# Nanobody design against a Phytophthora infestans RXLR effector

The target was an RXLR effector family protein from Phytophthora infestans.

Target sequence: MLAWESYLSVFNKAHRGKETTLIETLTNQFTTLGTVKLLQEGRKSAPTKKIAEELQLAQFARWYYVGKSEEDLVAMLKLPKHSWREYPNAAVIHAYNKFYNAAE

Starting nanobody, numbered sequentially along the chain: QVQLVETGGGLVQPGGSLKLSCAASGSNFGGFAMGWYRQAPGKQRELVATMNYLGESESEDSVKGRFTISRDNAKNTVYLQMNSLKPEDTAVYYCNARNARRRRKSYWGQGTQVTVSS

Co-folded model of the target and the binder:
Amino acid sequence: MLAWESYLSVFNKAHRGKETTLIETLTNQFTTLGTVKLLQEGRKSAPTKKIAEELQLAQFARWYYVGKSEEDLVAMLKLPKHSWREYPNAAVIHAYNKFYNAAE
Amino acid sequence: QVQLVETGGGLVQPGGSLKLSCAASGSNFGGFAMGWYRQAPGKQRELVATMNYLGESESEDSVKGRFTISRDNAKNTVYLQMNSLKPEDTAVYYCNARNARRRRKSYWGQGTQVTVSS
């Protein structure tokens, strides 16, 4: 399982319709931060974009369901408290904020 | 205004258990999501567990299966049950409250020290 694209494609076929369970499995395999990076990379590639977006939405839904705040995400992603907006992983936090506003 | 006071910290041996309490005062508790954070010397503050205002919760990867967050809305209190404690759990533990409608506004307690050593 060398390329993340291959992994997501095979894993999705084996776990179709179980995206919330798949997010839990990915987090156990790669950690929360590793999973965030995997999904961000997957969104950049045409073969994996759709599944990466679906999995990211499942991840956001779980975070919303358990009450994760913006501060929580900054801490989870190991970003600096006062300058996190300057980092590439800030894009995930901005996306979650957008998800959160739409879910209200 | 919400004021948070953590209690229940102390010295405990590896493998032991401890229950932290966070009492809220000064405002309606029922609309808040709650979190526990910890900070070891020389390290960044890290998230430990979260709970929404309805009681749905999650413990973070480093403590999953060992730490459980719970709440008692009648007492305006949130708890952190800590089992199978390890030396790496040594830290100051902080309670955090945030209003679901005002995502950027949060309140912090002053913290309680937990020390796990033989």

All structures and binding effects described here were computed, not measured.

## 1. G31N + R103L

The G31N + R103L mutant showed greatly diminished predicted binding. In the binder, Gly31 of CDR1 had made no lasting contact, whereas Arg103 of CDR3 had hydrogen-bonded to target Asn97 and Asn101 and lain against Tyr100. Leucine cannot form those side-chain bonds, a plausible cost, although the variant had no reliable pose to confirm it.

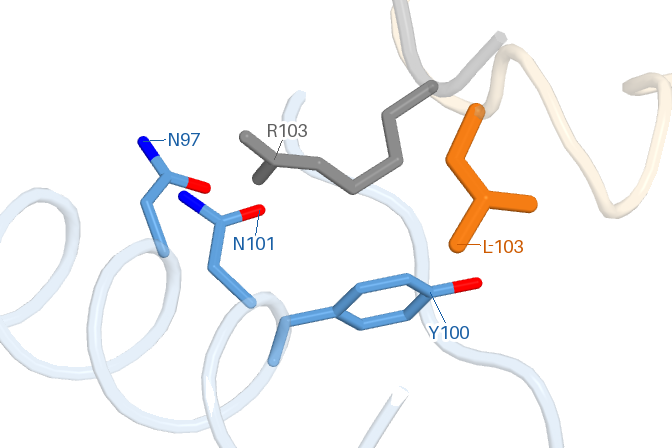
R103L laid onto the earlier pose near target Asn97, Tyr100 and Asn101, with the old side chain gray, the new one orange and target residues blue. These views use one predicted model apiece and draw its polar contacts as dashes; some don't hold up in repeat predictions, and the text doesn't count them.

## 2. A33I + R103L

After A33I + R103L, modelled binding deteriorated sharply. The binder shifted: its CDR1 Ile33 reached target Val66 and Gly67, where alanine had only grazed Gly67, and its Leu103 rested on target Tyr64 and Tyr100. The new packing apparently did not make up for the arginine's hydrogen bonds and those lost between binder Tyr37 and the target backbone.

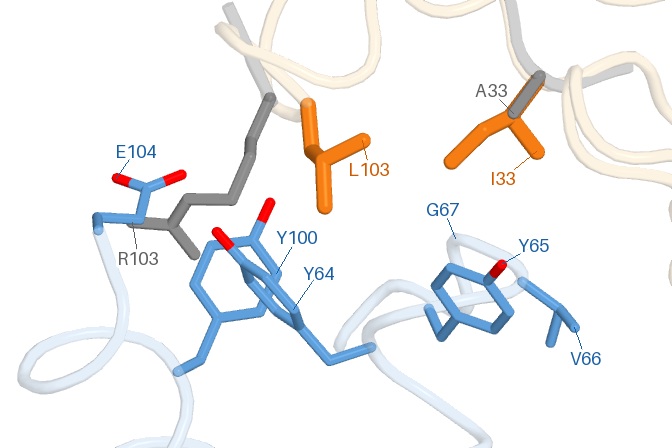
A33I + R103L near target Tyr64, Val66, Gly67 and Tyr100, with the old binder laid onto the new pose.

## 3. M51A + R104L

For M51A + R104L, the prediction was a large loss relative to the parent sequence. Binder Met51 in CDR2 had only brushed target Val66, and binder Arg104 in CDR3 had no steady partner. No dependable pose emerged, and such sparse contacts did not explain why.

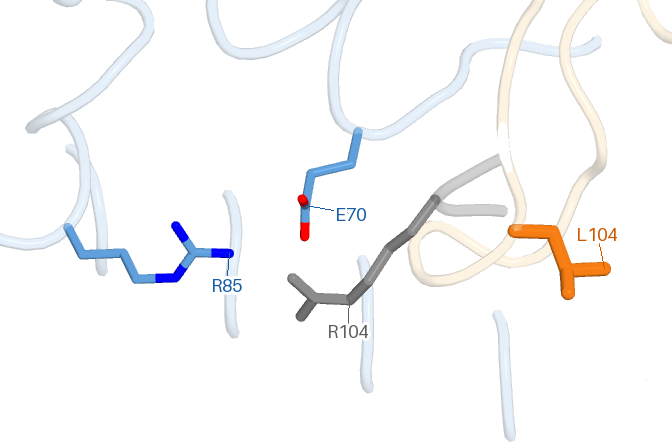
R104L laid onto the earlier pose, with target Glu70 and Arg85.

## 4. E56V + R104K

The E56V + R104K mutant showed enhanced predicted binding and became the parent sequence. In CDR2, Val56 gave up the glutamate's hydrogen bond to target Tyr65 but still packed against it, while binder position 104 remained without a steady contact. A compact nonpolar group may suit that aromatic ring, though neither edit was tested alone.

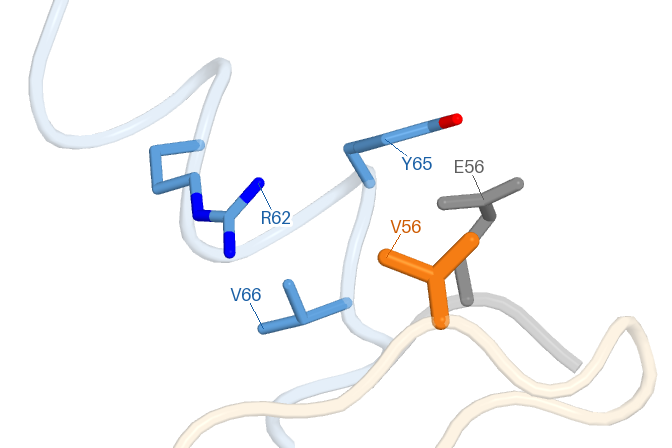
E56V beside target Arg62, Tyr65 and Val66.

## 5. V56T + A100V

Computed binding after V56T + A100V deteriorated greatly, and no pose was trustworthy. Threonine put a hydroxyl where binder Val56 had offered target Tyr65 a nonpolar surface. In CDR3, binder Ala100 had hydrogen-bonded through its backbone to target Tyr100, and a branched valine may have disturbed that approach.

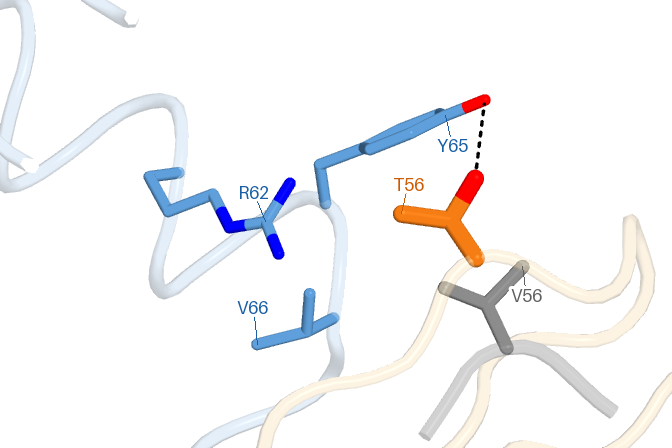
V56T beside target Arg62, Tyr65 and Val66.

## 6. A33S + T50G

With A33S + T50G, the expected result was a large loss against the parent sequence. Binder Thr50 in CDR2 had packed against target Val66 and Lys68 and hydrogen-bonded to the lysine, whereas binder Ala33 hardly met the target. Removing the threonine side chain was the likelier cause, but the pose was too uncertain to tell.

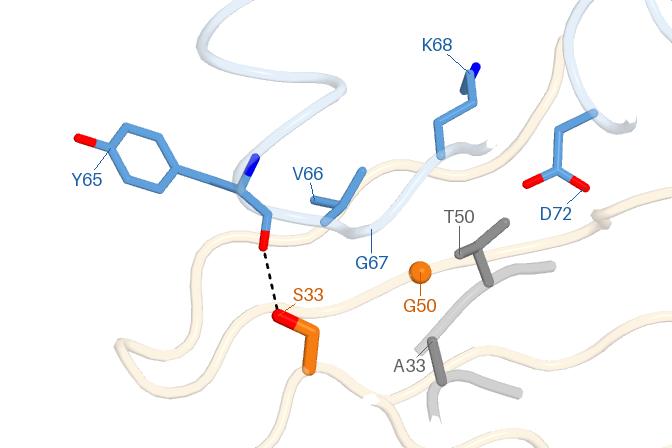
A33S + T50G near target Val66, Gly67 and Lys68.

## 7. V56T + S57V

The V56T + S57V mutant had strongly diminished predicted binding and no reliable pose. Binder Ser57 in CDR2 had only skimmed target Arg62 and Val66. The edit shared with step 5 cast suspicion on binder Thr56 beside target Tyr65, though it again came with a second change.

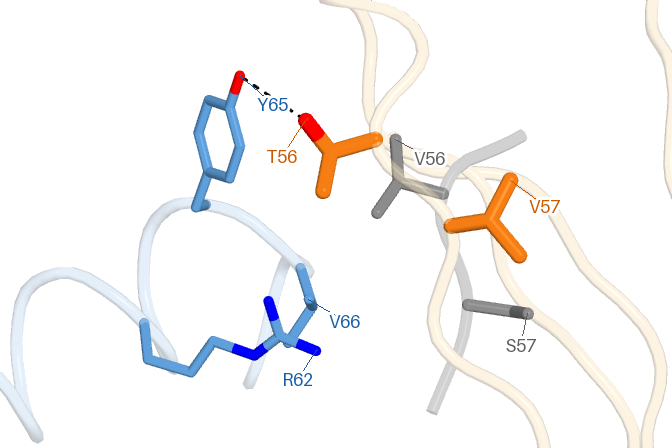
V56T + S57V near target Arg62, Tyr65 and Val66.

## 8. T50Y + S57Y

Modelled binding after T50Y + S57Y deteriorated severely. Both edits put large rings in place of small CDR2 side chains. Binder Thr50 had already sat against target Val66 and Lys68, so crowding was a reasonable inference, although the variant could not be placed with confidence.

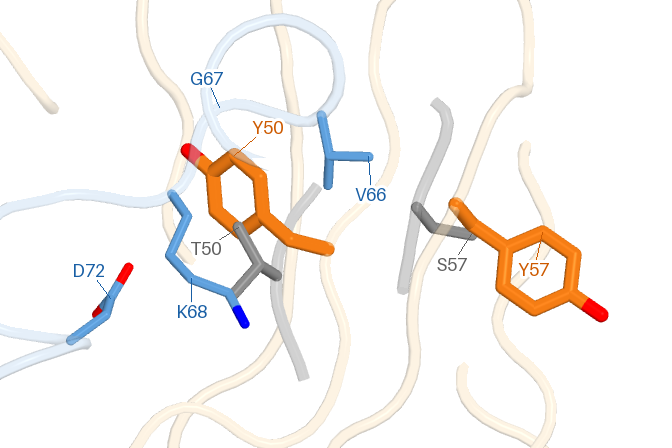
T50Y + S57Y near target Val66, Gly67, Lys68 and Asp72.

## 9. T50D + S106N

The prediction for T50D + S106N was a large loss relative to the parent sequence, without a credible pose. Binder Asp50 might have paired with target Lys68, but it lacked the threonine's methyl for packing and brought negative charge near target Asp72. The other edit replaced CDR3 Ser106, which had hydrogen-bonded to target Glu71.

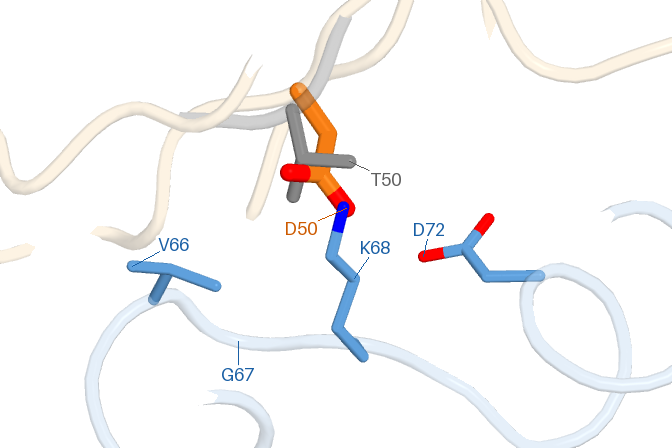
T50D laid onto the earlier pose near target Val66, Lys68 and Asp72.

## 10. T50A + R98K

The T50A + R98K mutant showed diminished predicted binding. Binder Ala50 still touched target Lys68 but lost the hydrogen bond to it and the packing on Val66. In CDR3, Lys98 kept the arginine's salt bridge to target Asp72 but not its bond to the Gly67 backbone. New framework contacts, including binder Glu46 with target Lys78, apparently did not compensate.

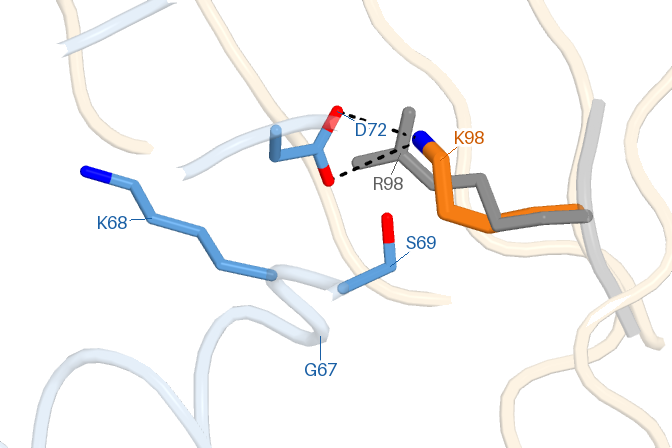
R98K near target Gly67, Ser69 and Asp72.

## 11. N52K + V56A

After N52K + V56A, computed binding deteriorated markedly and the pose became unreliable. Binder Asn52 in CDR2 had hydrogen-bonded to the backbone of target Tyr65 and paired main chain to main chain with Val66. A long, charged lysine probably fitted that close approach poorly, while binder Ala56 offered Tyr65 less surface than valine had.

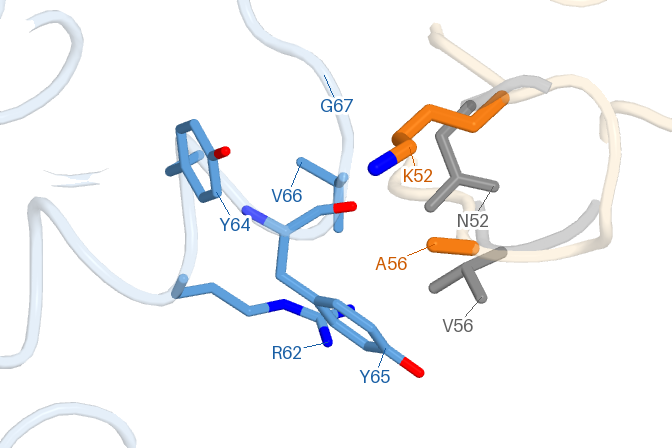
N52K + V56A laid onto the earlier pose near target Tyr65, Val66 and Gly67.

## 12. N96F + S106T

For N96F + S106T, the modelled result was a loss against the parent sequence. In CDR3, Asn96 had grazed target Glu71 and Ser106 had hydrogen-bonded to it; neither replacement held a steady contact. Binder Tyr37 also lost its bonds to the backbone of target Glu71 and Asp72. Loosening at this acidic patch may have outweighed new CDR2 contacts with target Val66.

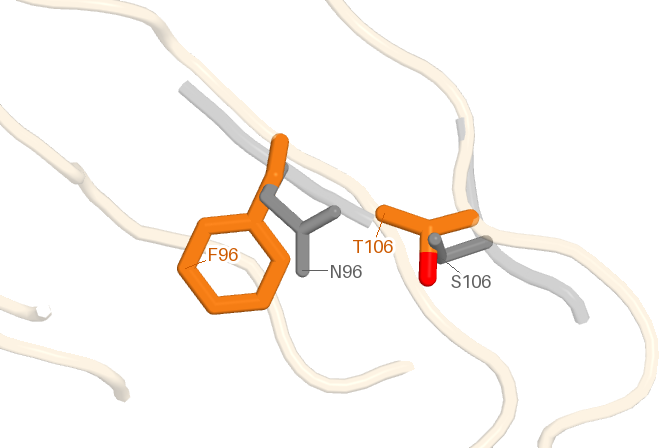
N96F + S106T, with the old binder laid onto the new pose and no target residue near enough to draw.

## 13. N52L + E58Q

The N52L + E58Q mutant had greatly diminished predicted binding and no dependable pose. Leucine matched binder Asn52 roughly in size but had no side-chain group to bond with the target backbone. Glutamine removed the charge with which CDR2 Glu58 had formed salt bridges to target Arg62 and Lys68. Either could have accounted for the loss.

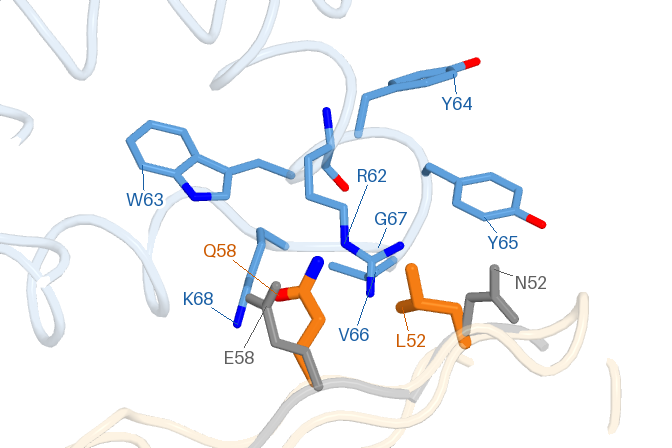
N52L + E58Q laid onto the earlier pose near target Arg62, Tyr65, Val66 and Lys68.

## 14. R98K + R103L

Expected binding after R98K + R103L deteriorated steeply. Binder Lys98 kept the salt bridge to target Asp72 but lost Gly67 and Ser69. Binder Leu103 packed against target Tyr64 and Tyr100 and bonded to the latter through its backbone, but the arginine's bond to target Asn97 was gone. As in steps 1 and 2, nonpolar bulk seemed a poor substitute here.

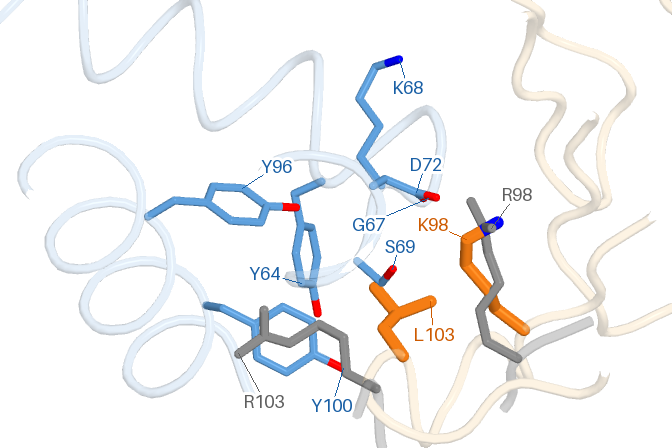
R98K + R103L near target Tyr64, Gly67, Asp72 and Tyr100.

## 15. A33I + L54D

The prediction for A33I + L54D was a gain, making this variant the parent sequence. Binder Ile33 covered target Val66 and Gly67, which alanine had left nearly untouched. In CDR2, where Leu54 had no steady partner, Asp54 packed against target Tyr65 and hydrogen-bonded to it. The pose shifted, drawing binder Leu47 off target Met76 and onto Lys68. A fuller grip on the target's Tyr65 to Lys68 stretch was the likely benefit, and the contrast with step 2 suggested that Ile33's value depended on accompanying edits.

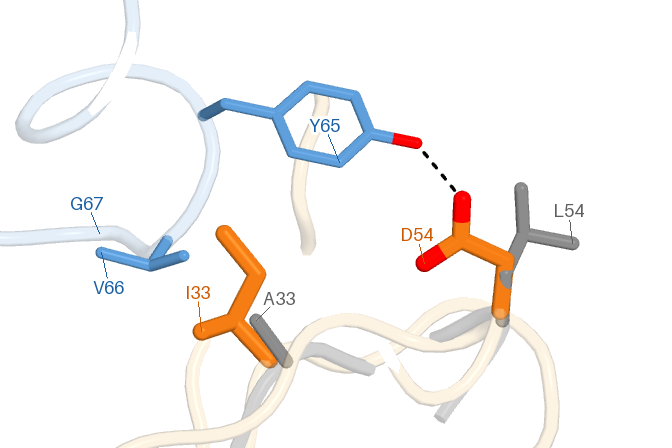
A33I + L54D at target Tyr65, Val66 and Gly67, with the old binder laid onto the new pose.

## 16. N52G + E58F

The N52G + E58F mutant showed sharply diminished predicted binding. Binder Gly52 lost the asparagine's hold on target Tyr65. Binder Phe58 lay against target Val66 and Lys68 but gave up the salt bridge to Arg62, and contacts from binder Leu47, Thr50 and Ser57 also fell away. Aromatic packing apparently could not replace this polar network.

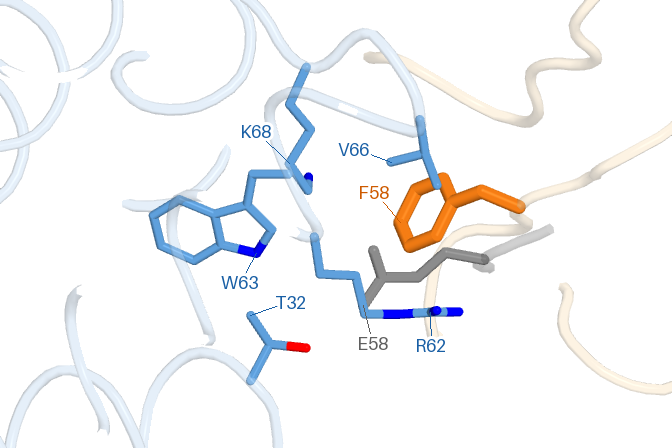
E58F near target Arg62, Val66 and Lys68.

## 17. R98K + K104R

After R98K + K104R, modelled binding improved, and both edits entered the parent sequence. Binder Lys98 preserved the bond to the target's Gly67 backbone. Where Lys104 had no steady contact, binder Arg104 packed against target Tyr100, hydrogen-bonded to Asn101 and formed a salt bridge with target Glu104, while binder Arg103 left Tyr100. These contacts plausibly explained the gain. The same arginine had been idle in the starting design, so the shifted pose may have brought it within reach.

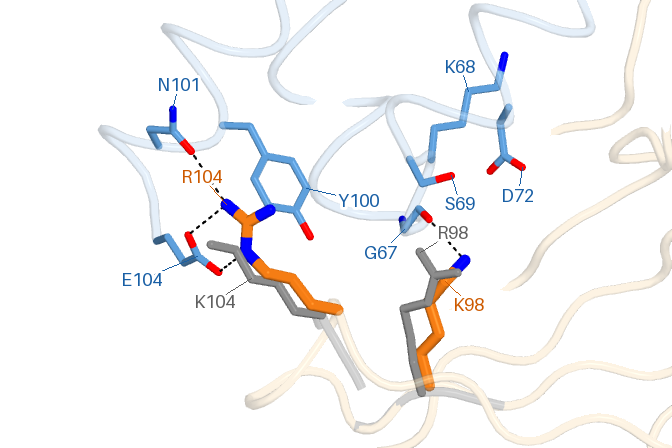
R98K + K104R near target Gly67, Tyr100, Asn101 and Glu104.

## 18. R103P + R104D

For R103P + R104D, the computed result was a loss relative to the parent sequence. Binder Pro103 touched target Tyr100 but surrendered the arginine's packing and hydrogen bonds at Tyr64. Binder Asp104 only brushed target Tyr100, and its negative charge was presumably unwelcome near the target's Glu104. Binder Lys98 also lost its bond to target Gly67.

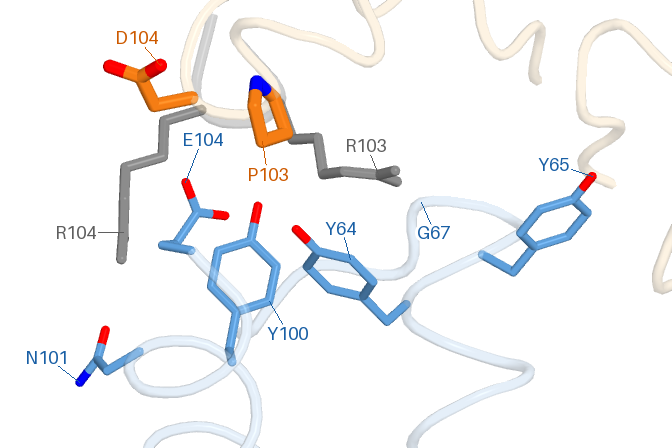
R103P + R104D near target Tyr64, Tyr100, Asn101 and Glu104.

## What the target favored

The best design came from step 17 and was predicted to bind far better than the start, with a confidently modelled interface. It carried A33I + L54D + E56V + R98K, with position 104 restored to arginine.

Final sequence: QVQLVETGGGLVQPGGSLKLSCAASGSNFGGFIMGWYRQAPGKQRELVATMNYDGVSESEDSVKGRFTISRDNAKNTVYLQMNSLKPEDTAVYYCNAKNARRRRKSYWGQGTQVTVSS

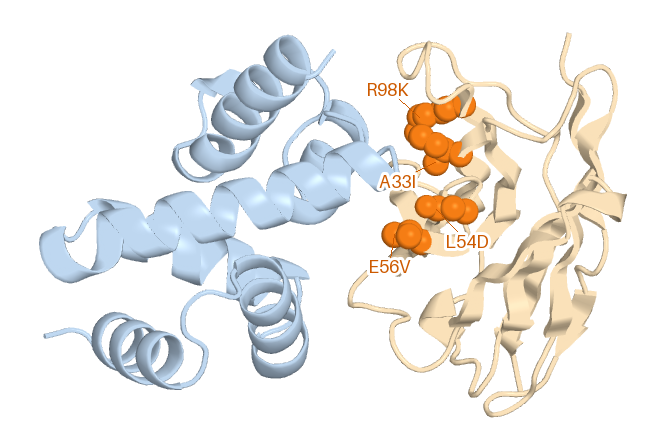
The final complex, with the target pale blue, the binder pale orange and side chains that differ from the start as orange spheres.

The predictions favored a close fit along the target's Tyr64 to Lys68 stretch. On the binder, that meant nonpolar Ile33 over target Val66 and Gly67, Asp54 and Val56 against target Tyr65, and the small polar side chains of Thr50 and Asn52 bonding to the target backbone. Every variant that replaced binder Thr50 or Asn52 fared worse, as did those that exchanged Val56 for threonine or alanine.

Around this center, the predictions favored complementary charges. Binder Glu58 and Glu60 met the basic patch of target Arg62 and Lys68, while binder Arg103 engaged target Tyr64 and binder Arg104 reached target Tyr100, Asn101 and Glu104. Binder position 98 bonded to target Gly67 as either arginine or lysine. The framework contributed too, with binder Tyr37 and Leu47 at target Asp72 and binder Asp61 at target Thr32.

The changes to avoid, on these predictions, were removing the charge at binder position 58, placing leucine or proline at 103, and putting an acid at 104. Because every edit came in a pair, these preferences remained inferences about individual residues.